User: The target is a GAF domain-containing protein from Chloroflexota: MGYICQRSAYTRSPMITLLPDPTIEALMDDIDAARATSYPLLLSVRRIEGGPPSAPAEVLDALAAEEGYSQLGANWVEVPRRIAAKILTHLIASELAYPAEVVDQAAAEELAGRFLALFEQGARYFTNGACSGPFAIYDVAGEEVLGWRSISAAPFDNGVIGLAAERVGMLWAEDAL

The starting minibinder is: MKRKRTYAVLIEIMEYYFVYPPETIKEIIDKALEILKEKGINPDDLTEKEVILYFGQAIKELGEPGYIRIGVKPLN

The predicted pose of the binder on its target:
């Protein structure tokens, strides 16, 4: 466990804490079991302390930093829930660097749905971009998203962060040698 | 599948899976070949997935954002 990322004296970091929850643990176990022949995914869900965030990027960056990832700041891409579902399904069904299916689409869709169900209906969803799926992605303004920005040491990484009033969580894939 | 990974073949793979201008494709391939040389790896021994992963590593080391072509199937 390293040091908390320091911000300037004129800002404060949002406080997010681990959320022990059997539903989250079961989802992680089921994703791991379904993808047994491939690399594991990161599932992390945390409680947001101190009320709704004033700026989504601060909470997204805090979650990324808690998991040892880089922070994207203004470069997080907000996507509609339906696009988040497509990204999540692809993360679960396939590998990022090579278009090979490792989990049936229907099974992957069900698991993606369980991740989305962790967040309330009005939750917002964010990604690092369009990495490898067989679909175009569009942000909440309807603009096509091209490319992705890595937040890990892996040559390919992609995922979704869900942001709700009291909860933030990510499902993340890293594809590496 | 055993294939000779000539520079032209590497360009073909790069153009099939990624979306970059030609000069950037050259930079990425050159960086990937540097990485492979440093590791003592012959590109001819790599699977297509491994080639793609080394291109991804090169993209990161160059500081480029990733741009992948949507909707493609495995080339080989």

How does it sit on the target?

Expert: All structures and binding changes here are predictions, not measurements. On binder helix 3, I52 and L53 rest against target A97 and F156, flanked by polar contacts from K49 and K60. Binder strand 1 runs along target L146 to W148, and binder P74 meets target Y98 and P99. Each variant is compared with the reference, the best design so far.

User: Binder Y17 grazes target Y98 and P99, K49 forms salt bridges with target E95 and D175, and I70 touches target F135. Does Y17S/K49R/I70S help or hurt?

Expert: It hurts predicted binding badly, and no reliable pose emerges. The serines may remove useful nonpolar surface, but no single mutation can be blamed.

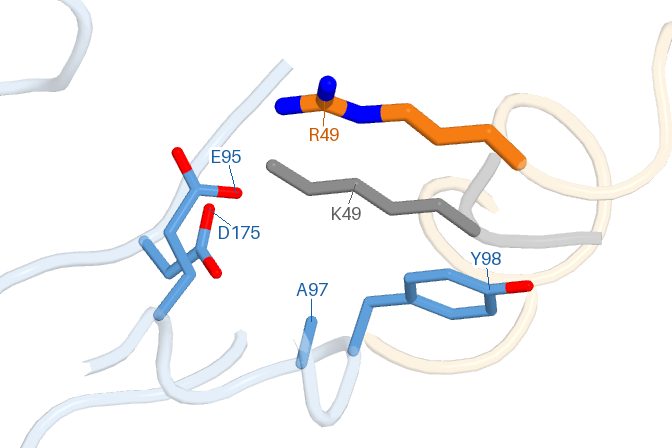
K49R overlaid on the reference pose near target E95 and D175, with the old side chain gray, the new orange and target residues blue. Dashes in these pictures mark polar contacts in a single prediction; a bond that most other predictions lack is treated as absent in the text.

User: Binder Y7 has no stable contact, while I68 touches target S132 and W148. Does Y7R/I68M make this a weaker binder?

Expert: No, a much stronger one in the prediction, and it becomes the reference. M68 keeps both contacts and reaches target F156, while binder P74 gains target A100. Flexible methionine may suit this aromatic patch, though R7 could contribute without touching the target.

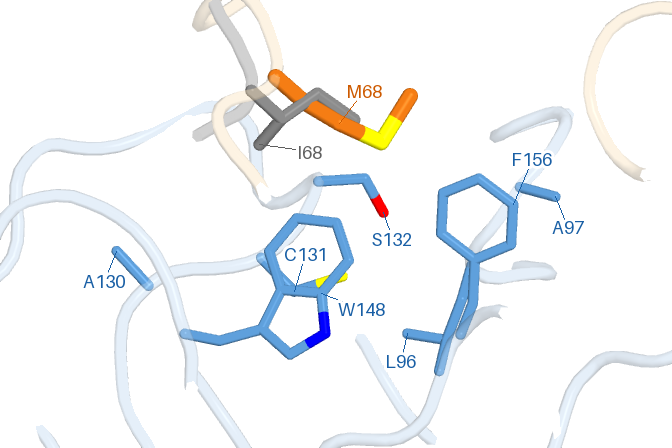
I68M beside target S132, W148 and F156.

User: Binder R69 makes no lasting contact. Good or bad for binding: R69K?

Expert: Neither, as modelled, so the reference stays. Lysine keeps the charge and also finds no partner.

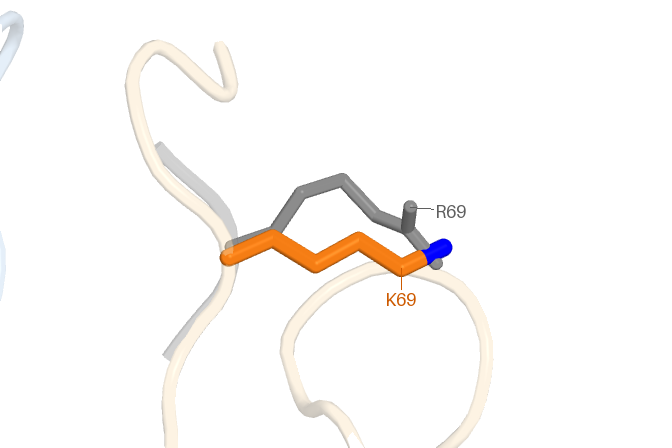
R69K, with no target residue close enough to draw.

User: Binder F18 touches target F156, I52 touches target A97, Y98 and F156, and L75 brushes target Y98. Tell me if F18R/I52N/L75F compromises binding.

Expert: Yes, predicted binding is compromised. R18 still meets target F156, F75 has no stable contact, and N52 trades its packing for a hydrogen bond to the target A97 backbone. Binder M68 loses target W148 and F156, suggesting that added polarity disturbs the hydrophobic cluster.

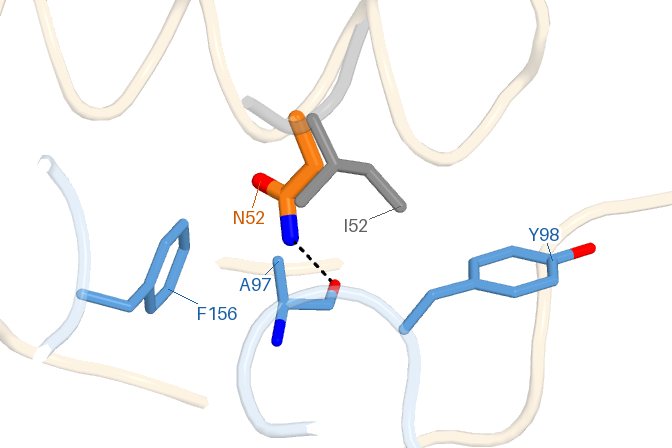
I52N beside target A97, Y98 and F156.

User: Binder G56 skims target P155 and F156, and Y67 lies against target L146 and G147. Does G56W/Y67R help or hurt?

Expert: It is predicted to hurt greatly, leaving no dependable pose. Tryptophan may crowd helix 3 against the target, the tyrosine ring may be missed, or both.

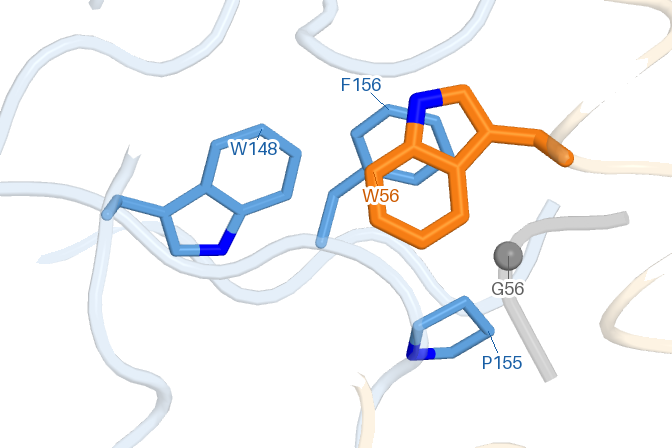
G56W beside target W148, P155 and F156.

User: Binder loop residue V72 only grazes target P99. Does V72R weaken binding?

Expert: No, computed binding is about unchanged, and the reference stays. R72 likewise only grazes that proline.

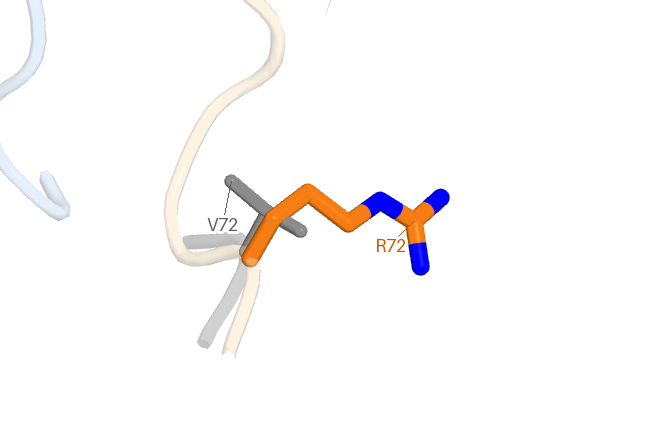
V72R, with no target residue within drawing range.

User: Binder L75, in the same loop, lightly touches target Y98. Good or bad for binding: L75R?

Expert: Good, by prediction, and this becomes the reference. R75 touches that tyrosine just as lightly, so contacts don't explain the gain.

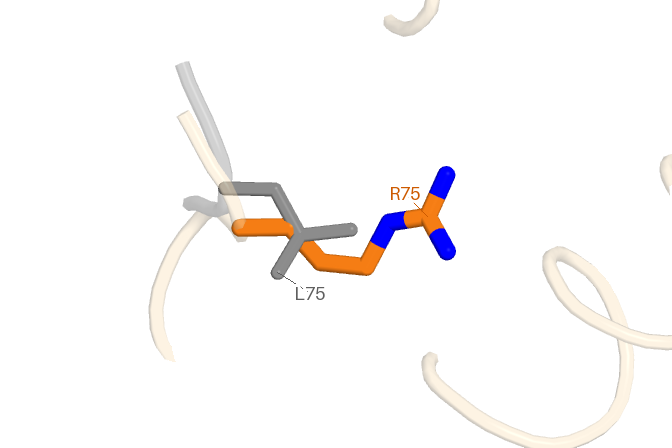
L75R, with no target residue near enough to show.

User: Binder I52 and L53 cover target A97 and F156, while K60 hydrogen-bonds to target S150 and the S152 backbone. Tell me if I52M/L53M/K60L compromises binding.

Expert: Yes, severely in the prediction, with no trustworthy pose. Leucine cannot make lysine's side-chain hydrogen bonds, and the methionines may fit poorly, but their effects can't be separated.

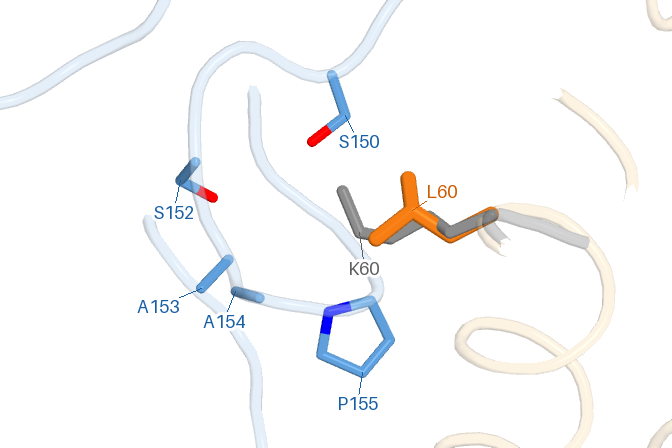
K60L overlaid on the reference pose near target S150, S152 and P155.

User: Binder R69 still lacks a partner, and V72 skims target P99. Does R69K/V72R help or hurt?

Expert: It hurts modelled binding, although each alone is neutral on the previous reference. R72 meets target P99 and hydrogen-bonds to the target L96 backbone, but binder M68 loses target S132 and binder P74 loses target A100. Those losses also accompany V72R alone, so the cause is unclear.

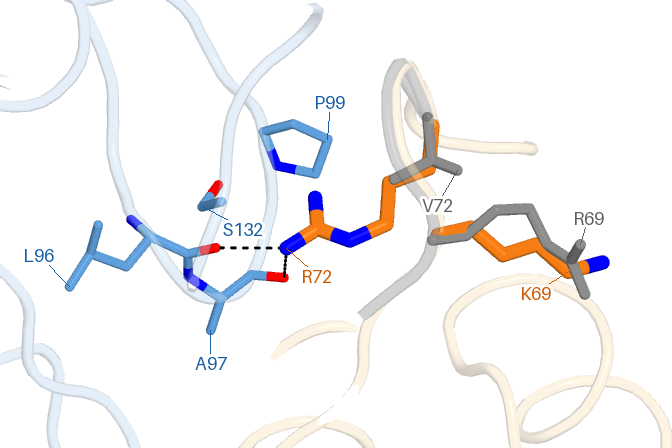
R69K/V72R with target L96, A97, P99 and S132.

User: Binder R5 and A8 have no stable contacts, while L53 nestles among target A97, F156 and D175 to L177. Does R5M/A8E/L53I make this a weaker binder?

Expert: Yes, it is expected to be weaker. M5 and E8 find no partners and I53 keeps the same neighbours, but binder K49 loses its salt bridge to target D175. Isoleucine's branching near the backbone might shift the helix, though that mutation isn't isolated.

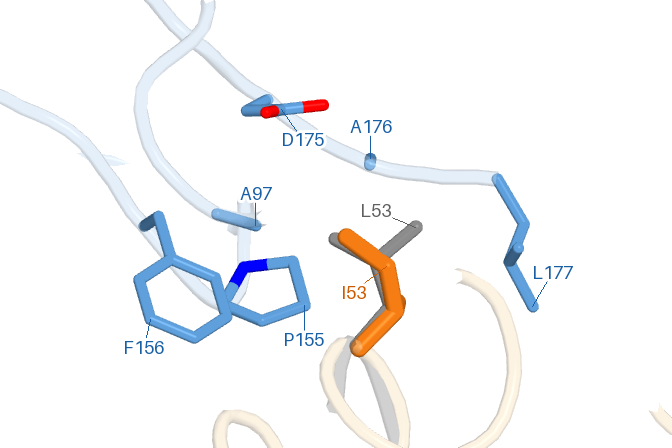
L53I among target A97, F156, D175 and L177.

User: Binder A8 and E64 lack lasting contacts, and V72 brushes target P99. Good or bad for binding: A8E/E64L/V72R?

Expert: Good, as computed, and all three enter the reference. E8 and L64 make no stable contact, but R72 forms a salt bridge with target E143. Binder V19 gains target V145, and binder M68 gains a backbone hydrogen bond with target L146. Better strand pairing may explain it, though V72R alone brings no gain earlier.

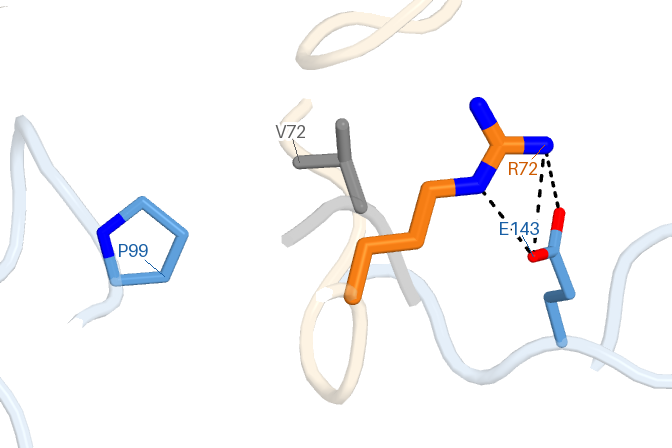
V72R with target P99 and E143.

User: Binder G56 sits close to target P155 and F156, and Y67 now touches target A130, Y138, V145 and G147. Tell me if G56D/Y67V compromises binding.

Expert: Yes, predicted binding falls sharply, with no reliable pose. Aspartate may bring charge into a tight nonpolar spot, and valine probably cannot span the surface tyrosine covers.

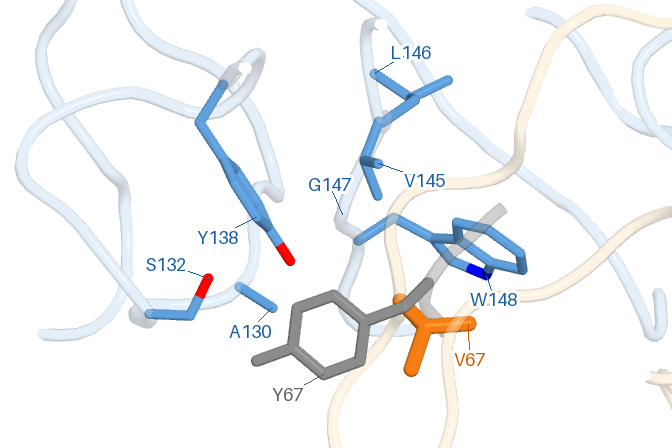
Y67V overlaid on the reference pose near target A130, Y138, V145 and G147.

User: Y17, on binder helix 1, rests on target P99. Does Y17M help or hurt?

Expert: It hurts, by prediction. M17 only brushes target A97 and P99, and the binder strand loses its hydrogen bond to target L146 and a salt bridge to target E143. An aromatic ring against proline probably steadies the arrangement.

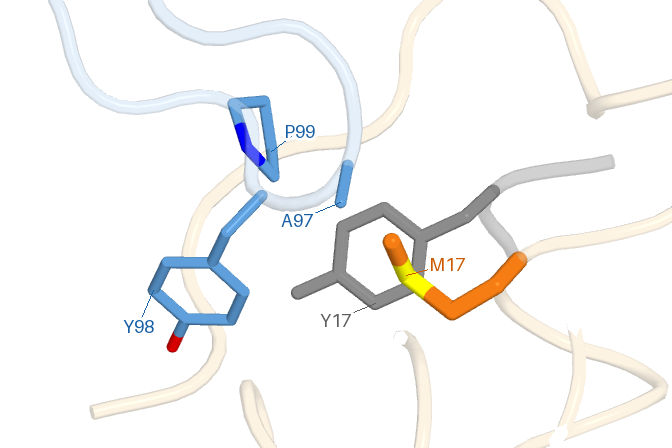
Y17M beside target A97, Y98 and P99.

User: Binder Y67 spans target A130, Y138, V145 and G147, and R69 now pairs with target E143. Does Y67K/R69I weaken binding?

Expert: Yes, modelled binding is weaker. K67 merely skims target G147 and W148, I69 has no partner, and the backbone bond to target L146 disappears. Lost ring packing and lost charge pairing may both matter.

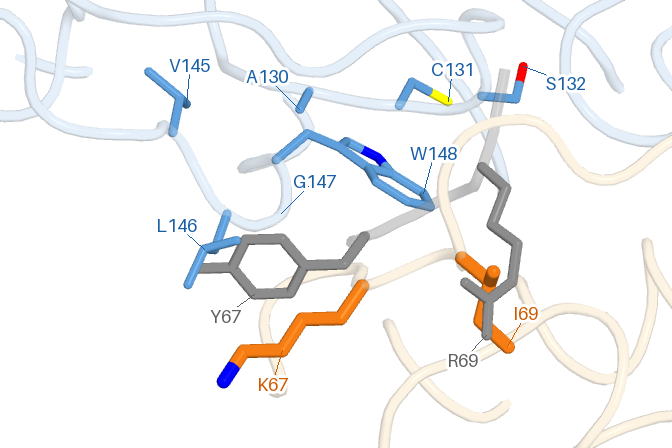
Y67K/R69I with target A130, V145, G147 and W148.

User: E48, on binder helix 3, leans on target Y98. Good or bad for binding: E48K?

Expert: Neither good nor bad in the prediction, so E48 stays. Lysine touches the same ring, suggesting that charge matters little here.

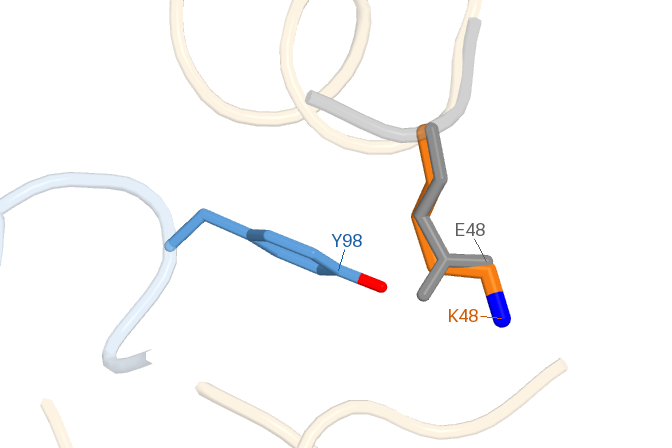
E48K beside target Y98.

User: Binder V19 touches target V145, L53 lies among target A97, F156 and D175 to L177, and R72 pairs with target E143. Tell me if V19P/L53R/R72D compromises binding.

Expert: Yes, computed binding is heavily compromised. P19 and D72 hold no contacts. R53 forms salt bridges with target E95 and D175 but leaves A97 and F156. The new bridges apparently cannot offset the combined losses, and D72 may repel target E143.

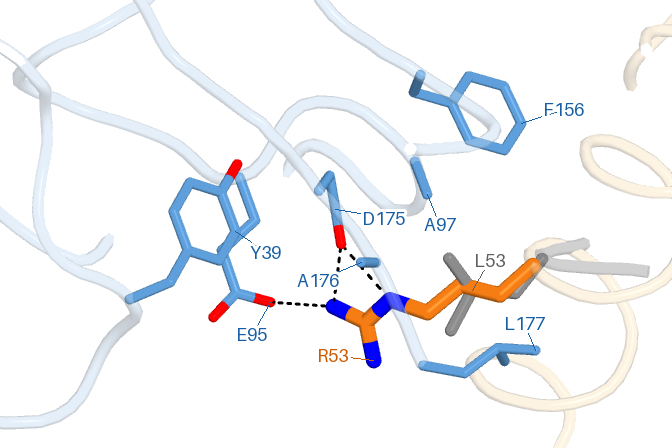
L53R among target E95, A97, F156, D175 and L177.

User: Which design comes out best, and what does this target want?

Expert: The best carries Y7R/A8E/E64L/I68M/V72R/L75R, with a confidently modelled interface and far better predicted binding than the start.

Its sequence is: MKRKRTREVLIEIMEYYFVYPPETIKEIIDKALEILKEKGINPDDLTEKEVILYFGQAIKELGLPGYMRIGRKPRN

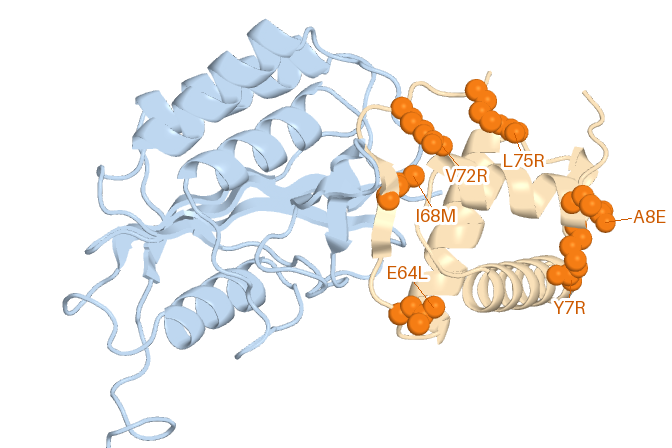
The final complex, with the target pale blue, the binder pale orange and side chains that differ from the start as orange spheres.

The predictions favor nonpolar side chains around target A97, W148 and F156, supplied by binder F18, I52, L53 and M68. They also favor a binder strand whose G66, M68 and I70 pair backbone to backbone with target W148, L146 and E144, supported by an aromatic ring at binder position 67. Another ring, binder Y17, suits target P99.

Around that core, they favor positive side chains: binder K49 at target E95, K60 at target S150 and S152, and R69 and R72 at target E143. Binder R75 helps for no evident reason, and position 48 tolerates either charge.

The predictions disfavor polar replacements at binder positions 52 and 53, larger residues at 56, and removing the rings at 17 and 67. Apart from position 17, those warnings rest on combined mutations.